Biochemist: The target is a bacterial EfeO-type cupredoxin-like domain-containing protein: MFKLLVPLLFIALQAHAADNEIQLVIRDHRFSPAEVRVPAGQKIKLQIHNQDATPEEFESHELNREKVIPGGAKATIYIGPLKAGRYPFFGEFNEKTARGVVIAE

The starting nanobody, numbered sequentially along its chain, is: QWQLVESGGGLVQAGGSLRLSCTASGFIFSEVQFGWYRQTAGNEREWVAFIYKDGEALYADSVKGRFTISRDNAKNTVYLQMNSLKPEDTAVYYCAALDILNDKFRFYWGQGTPVTVSS

This is the structural model for those sequences.
């Protein structure tokens, strides 16, 4: 019983330390995670690491963002403050697979 | 009608420096993003550095702290300053322009300039 509380505490500490900074990875022509949950009303720093050798893009009409990320590169995109809602994004170089959504709540 | 001309390549000893230049014509230079890529025989082109329209620069991990990309909009020229060169930097270096045509990104490539770093 007491051992179950320690893992939850570690998870909670990690989550609080990264609240306004979100890591996003591009691999195999896909974003991971594909669903990015952020607090509404906050400015968010997206750190995007393209682990593919080929270029990709973070593009979203709803977020008003468009930025090319060369293969191997790490790039930063700021988003928000956002109203609660869903904000789709995609990569123009691989539209069929490189997709996701920012969910502000 | 567009043209990308690389220059500044050559033979240099390990630890030395070289500055590559890429002069672009047939583009609206201030609206174009640029990169440097390199290629060794039998391998795919490898990204080295990238510069956005606003001058923000990105680097491959293998060159961070040694290479600097810059742009001079008045001269329609992109530079790659290469310091602390290593034999593994030996490659043909290509300038690339990334421009938008019909709402799609397109890469345009120069002819390449060879760089040899001797040990």
């Amino acid at each position: 019983m007491f051992k179950l509380l320690v893992p939850l505490l570690f998870i909670a500490l990690q989550a609080h330390a990264a609240d306004n900074e979100i890591q996003l990875v591009i691999r195999d022509h896909r974003f991971s995670p594909a669903e990015v949950r952020v607090p509404a009303g906050q400015k968010i720093k997206l750190q995007i690491h393209n682990q593919d050798a080929t270029p990709e893009e973070f593009e979203s009409h709803e977020l008003n963002r468009e930025k090319v990320i060369p293969g191997g590169a790490k790039a930063t995109i700021y988003i928000g403050p956002l109203k609660a809602g869903r904000y789709p994004f995609f990569g123009e170089f691989n539209e069929k697979t490189a997709r996701g959504v920012v969910i502000a709540e | 009608q567009w043209q990308l001309v690389e220059s500044g390549g050559g033979l240099v000893q390990a630890g030395g420096s070289l500055r590559l230049s890429c002069t672009a014509s047939g583009f609206i230079f201030s609206e174009v993003q640029f990169g440097w890529y390199r290629q060794t025989a039998g391998n795919e082109r490898e990204w080295v550095a990238f510069i956005y329209k606003d001058g923000e620069a990105l680097y491959a991990d293998s060159v961070k702290g040694r290479f600097t990309i810059s742009r001079d909009n008045a001269k329609n020229t992109v530079y790659l300053q290469m310091n602390s060169l290593k034999p593994e930097d030996t490659a043909v270096y290509y300038c690339a322009a990334l421009d938008i045509l019909n709402d799609k990104f397109r890469f345009y490539w120069g002819q390449g300039t060879p760089v040899t770093v001797s040990s």

Structural biologist: The structures and binding effects are computed, not measured, and may be mistaken.

Biochemist: Y52→D in the binder's CDR2: good idea or bad idea for binding?

Structural biologist: Bad idea; predicted binding drops sharply. Y52 rests against target K67 and hydrogen-bonds to the backbone of target V68. Aspartate leaves no reliable pose, perhaps because it lacks tyrosine's ring and reach.

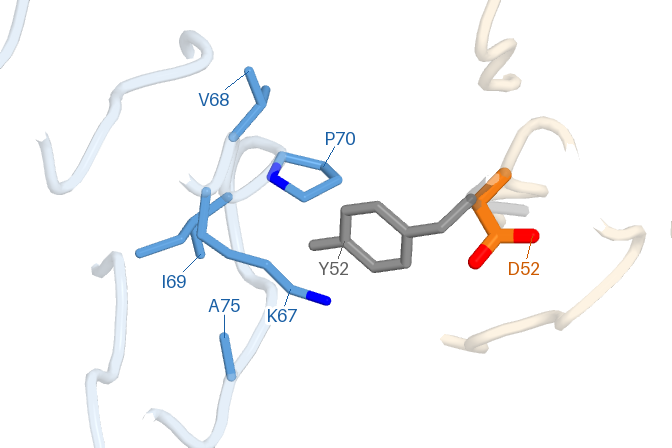
Y52→D near target K67 and V68, with the old side chain gray, the new one orange and target residues blue. Here and below, any dashes link polar atoms that lie close in one sampled model; a bond that most other predictions lack is treated as absent in the text.

Biochemist: Could F105→N in CDR3 boost affinity?

Structural biologist: No, modelled binding stays about level. F105 contacts target E57, E66, V68 and F93, while asparagine only grazes F93. New salt bridges, from binder D61 to target K74 and binder K104 to target E92, may compensate. The starting design stays.

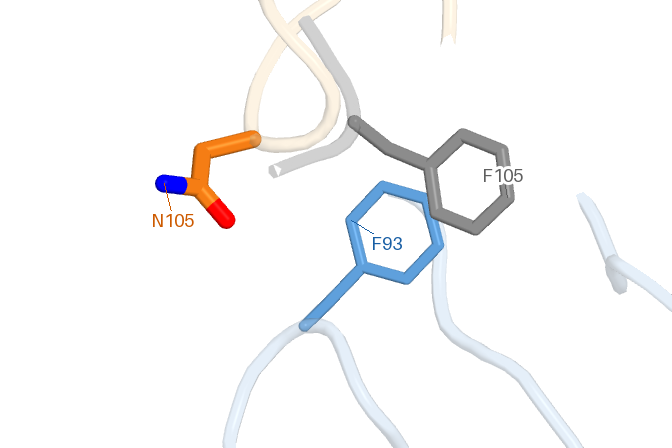
F105→N beside target F93, with the old binder laid onto the new pose.

Biochemist: Does D103→K, also in CDR3, outperform the starting design?

Structural biologist: It does in the predictions, and it is carried forward. Aspartate has no steady partner, whereas lysine lies against target E92 and forms a salt bridge with target E95. A positive charge plausibly suits this acidic loop. The pose also shifts: binder Y37 hydrogen-bonds to the backbone of target G71, and binder L58 meets target A75.

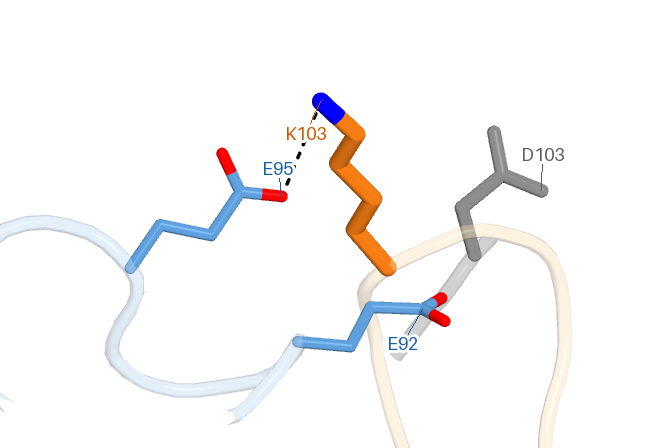
D103→K beside target E92 and E95, with the old binder laid onto the new pose.

Biochemist: Should F105→L be avoided?

Structural biologist: Yes, computed binding falls steeply. F105 now sits on target T54, P55 and F93. Leucine loses T54, and binder K103 stops packing against target E95. Since asparagine is tolerated in the starting design, the ring may matter more in this pose.

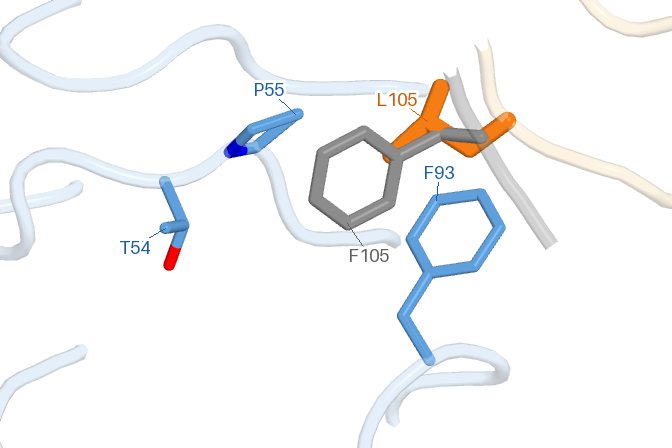
F105→L among target T54, P55 and F93.

Biochemist: Q33→Y in CDR1: good idea or bad?

Structural biologist: Neither, really; predicted binding holds steady, and the mutation is set aside. Tyrosine settles against target V68, which glutamine only brushes. But binder L98 loses that same valine and binder Y37 loses its hydrogen bond, so the changes may cancel.

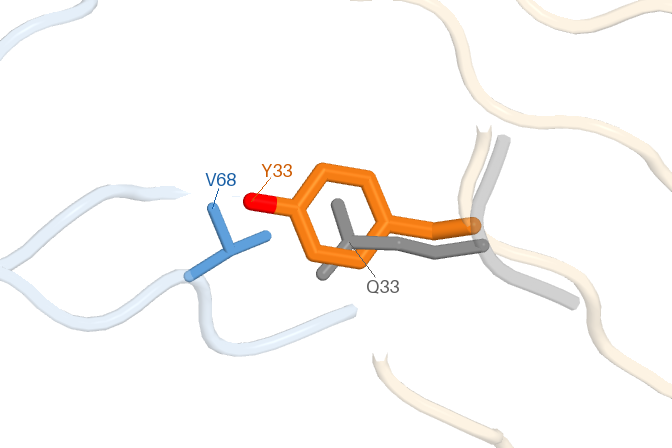
Q33→Y beside target V68.

Biochemist: Could F50→Y/L58→M/L98→M/K103→H strengthen binding?

Structural biologist: No, it is expected to weaken binding greatly. The original residues contact target P70, A75, P55, V68 and the acidic loop, and the variant has no dependable pose. Mostly neutral histidine could forfeit the salt bridge, but no single mutation can be blamed.

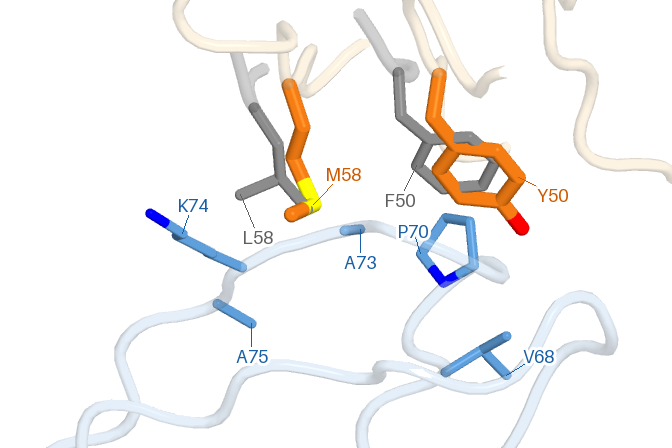
L58→M and F50→Y near target V68, P70 and A75.

Biochemist: Does Y52→G/I100→L/K103→Q/F105→I beat the best design so far?

Structural biologist: No, it is predicted to do far worse, with no convincing pose. This step removes two aromatic rings and the charge that pairs with target E95. It also reshapes binder I100, which spans target V68 and F93. Any of these could contribute.

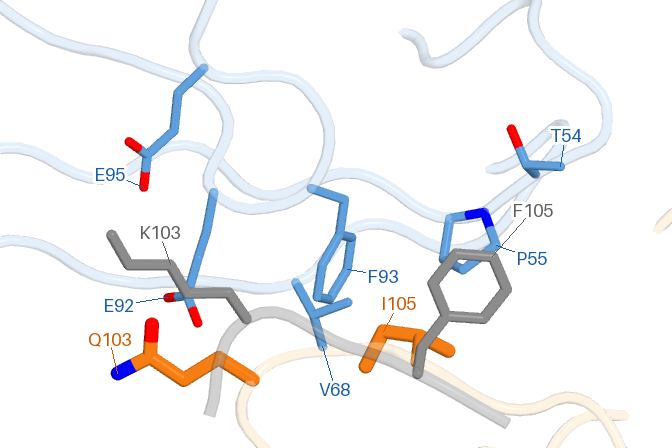
F105→I and K103→Q near target P55, F93 and E95, with the variant laid onto the earlier pose.

Biochemist: Should K104→N in CDR3 be avoided?

Structural biologist: Yes, modelled affinity drops heavily. Lysine only skims target F93, and asparagine has no stable contact, which explains little. The cost may be indirect: binder I100 loses target V68 and F93, and binder L58 loses target A75.

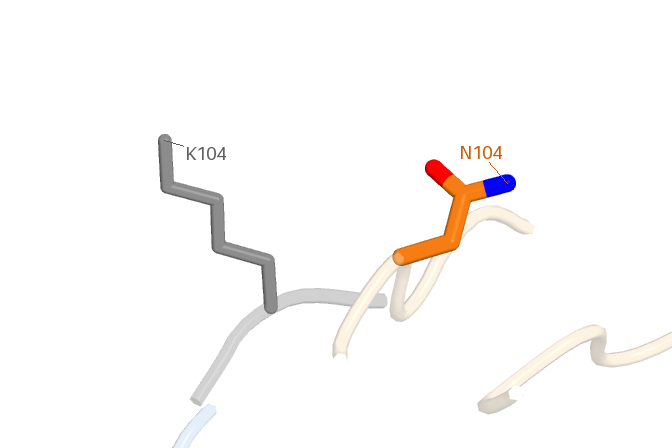
K104→N, with the old binder laid onto the new pose and no target residue close enough to draw.

Biochemist: Is L98→V in CDR3 a good idea or a bad one?

Structural biologist: A bad one; predicted binding is much weaker. Leucine reaches target P55 and V68, while valine holds neither. It is still hydrophobic but probably too short. The binder's Y37 hydrogen bond and K103 packing disappear too.

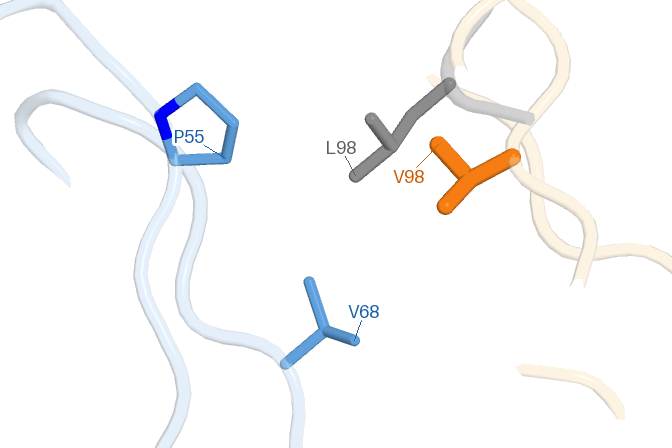
L98→V near target P55 and V68.

Biochemist: Could V32→L/Q33→I/L101→K/K104→Q raise affinity?

Structural biologist: No, computed affinity falls. These CDR1 and CDR3 positions hardly touch the target before or after. Binder L98 loses target V68, but the contacts don't reveal which mutation is responsible.

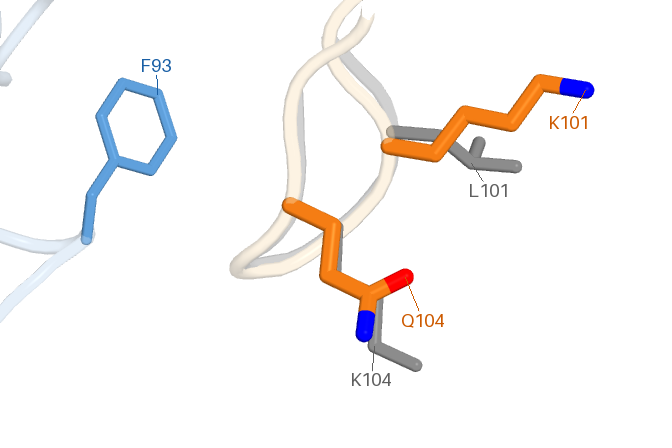
K104→Q and L101→K, shown with target F93.

Biochemist: Is it fair to say F50→I/L58→M/L98→I/N102→R outperforms the best design so far?

Structural biologist: No, it falls far short in the predictions and has no trustworthy pose. The binder side chains meeting target P70, A75, P55 and V68 stay hydrophobic, so their shape may matter. The new arginine, replacing a glancing contact with target E92, could also be involved.

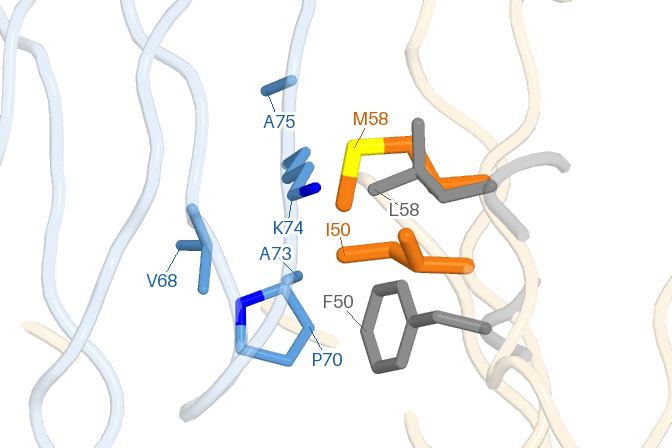
L58→M and F50→I near target V68, P70 and A75.

Biochemist: Should F107→E in CDR3 be avoided?

Structural biologist: No, it boosts predicted binding and joins K103 in the best design so far. F107 has no lasting target contact in this pose, whereas glutamate leans on target P55. No salt bridge appears, so the gain may come from that packing or from replacing an underused hydrophobic ring with a polar group.

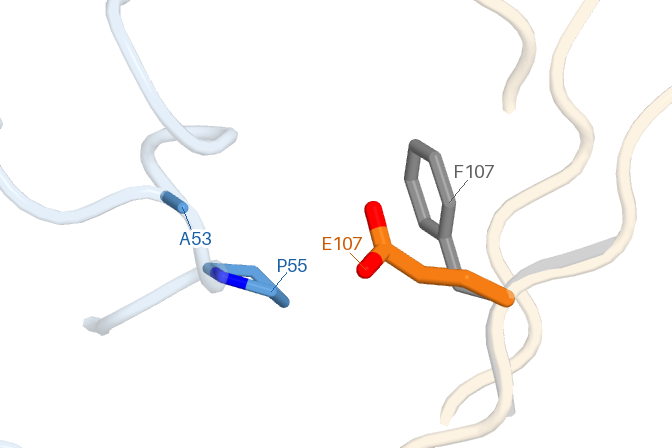
F107→E near target A53 and P55.

Biochemist: L58→D in CDR2: good idea or bad?

Structural biologist: Bad; expected affinity drops sharply. Aspartate keeps the contact with target A75, adding a salt bridge to target K67 and a hydrogen bond to the backbone of target T76. However, binder Y52 loses both its packing and its hydrogen bond with target V68. That loss seems to outweigh the new polar contacts.

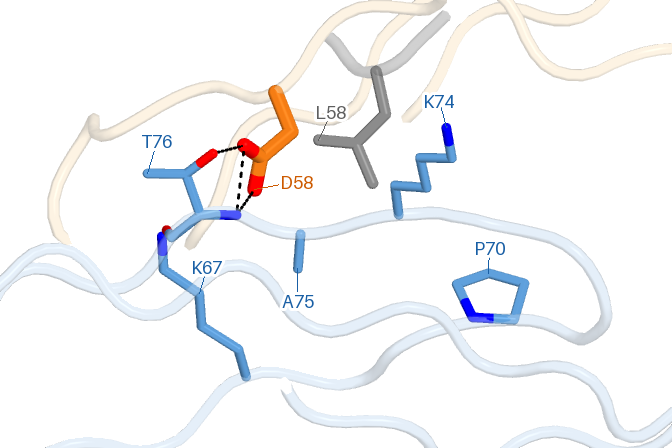
L58→D near target K67, A75 and T76.

Biochemist: Could Y52→I/L98→R/F105→Q/E107→V improve binding?

Structural biologist: No, modelled binding is far weaker, with no credible pose. Tyrosine's hydrogen bond to target V68 becomes impossible, and three binder residues touching target P55 change together. Charged or polar replacements may suit that nonpolar ring poorly, though the effects can't be separated.

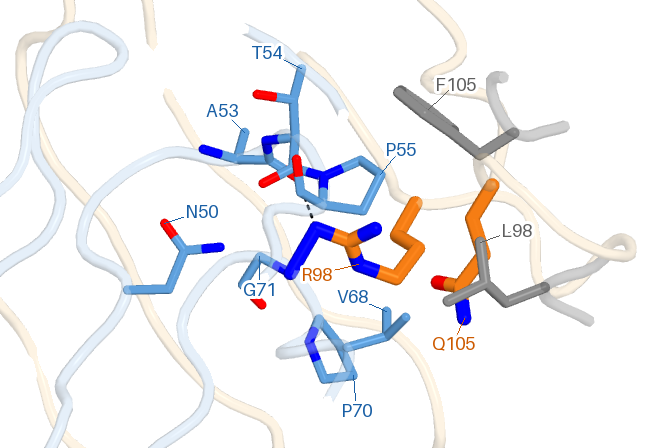
F105→Q and L98→R near target T54, P55 and V68.

Biochemist: Does Y52→L alone outperform the best design so far?

Structural biologist: No, it is predicted to underperform badly, and no reliable pose emerges. Leucine offers neither a flat ring for target K67 and V68 nor a hydroxyl for the backbone. Together with the aspartate result, this suggests that neither hydrophobicity nor negative charge can stand in for tyrosine.

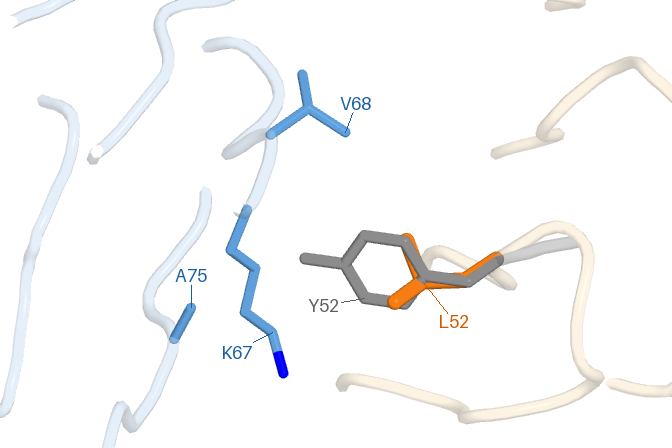
Y52→L near target K67 and V68, with the variant laid onto the earlier pose.

Biochemist: Should a designer steer clear of F50→L/Y52→F/L98→S/I100→R?

Structural biologist: Yes, computed binding plunges and the pose is uncertain. Phenylalanine keeps the ring at binder position 52 but lacks the hydroxyl. The other mutations alter hydrophobic partners of target P70, P55, V68 and F93, so this step doesn't isolate the hydroxyl's worth.

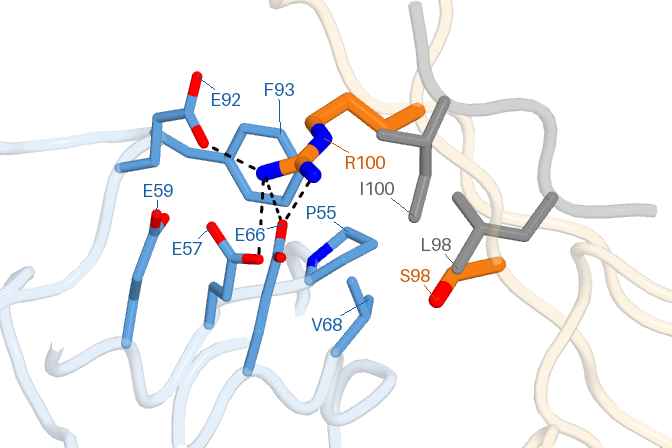
I100→R and L98→S near target P55, V68 and F93.

Biochemist: Q33→Y/L101→K/N102→G/F105→W: good idea or bad?

Structural biologist: Good idea; predicted affinity rises, and all four are kept. In the binder, Y33 rests on target V68, G102 newly brushes target E92 and F93, and W105 covers target T54, P55 and F93 as phenylalanine does. Position 101 still has no steady contact, and E107 loses target P55. A larger ring and a more flexible loop might help, but the credit belongs to the group; Q33→Y alone is neutral in an earlier design.

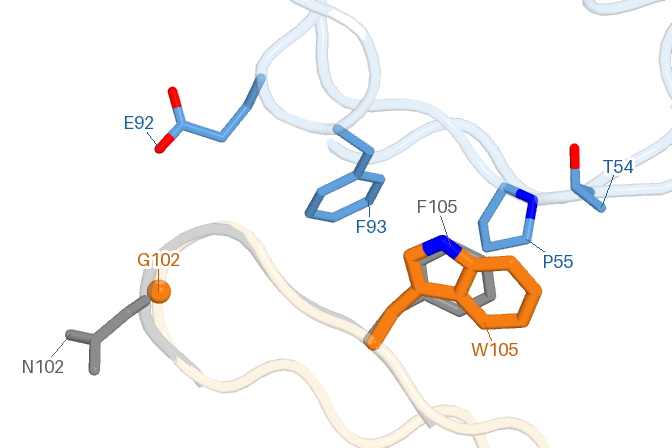
F105→W and N102→G near target T54, P55, E92 and F93.

Biochemist: Could F50→L in CDR2 boost affinity?

Structural biologist: No, it is expected to cut affinity severely. Phenylalanine spans target V68 and P70, while leucine keeps only P70, and binder K103 loses its packing against target E95. The broad ring probably fills this spot better, and F50 stays.

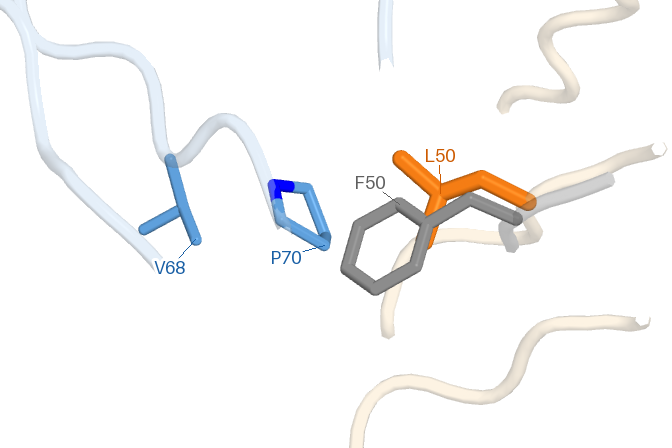
F50→L beside target V68 and P70.

Biochemist: Which design ranks highest overall?

Structural biologist: The one carrying Q33→Y/L101→K/N102→G/D103→K/F105→W/F107→E. It has a confidently modelled interface and is predicted to bind far better than the start: QWQLVESGGGLVQAGGSLRLSCTASGFIFSEVYFGWYRQTAGNEREWVAFIYKDGEALYADSVKGRFTISRDNAKNTVYLQMNSLKPEDTAVYYCAALDIKGKKWREYWGQGTPVTVSS

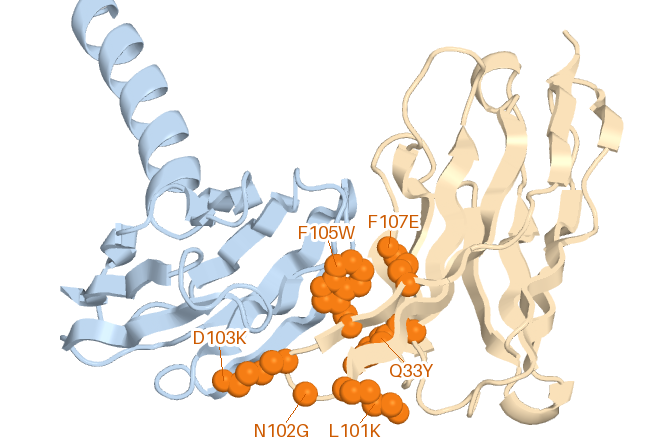
The final complex, with the target pale blue, the binder pale orange and side chains that differ from the start as orange spheres.

Biochemist: So what does this target want from a binder?

Structural biologist: The predictions favor aromatic residues around target K67, V68 and P70, especially binder F50 and Y52 with its hydrogen bond to the backbone. Across target P55, V68 and F93, they favor hydrophobic side chains with enough reach: L98, I100 and, in this pose, an aromatic at 105.

They also favor lysine at binder position 103, facing target E92 and E95, and glutamate over phenylalanine at 107. Binder E56 and D61 pair with target K67 and K74, though no step tests them.

They argue against shortening L98, trading the rings at 50, 52 or 105 for leucine, or putting aspartate at 58, where added polar contacts come with a loss of existing ones. Even binder K104, which hardly meets the target, is predicted to tolerate asparagine poorly, so sparse contact doesn't make a position free to change.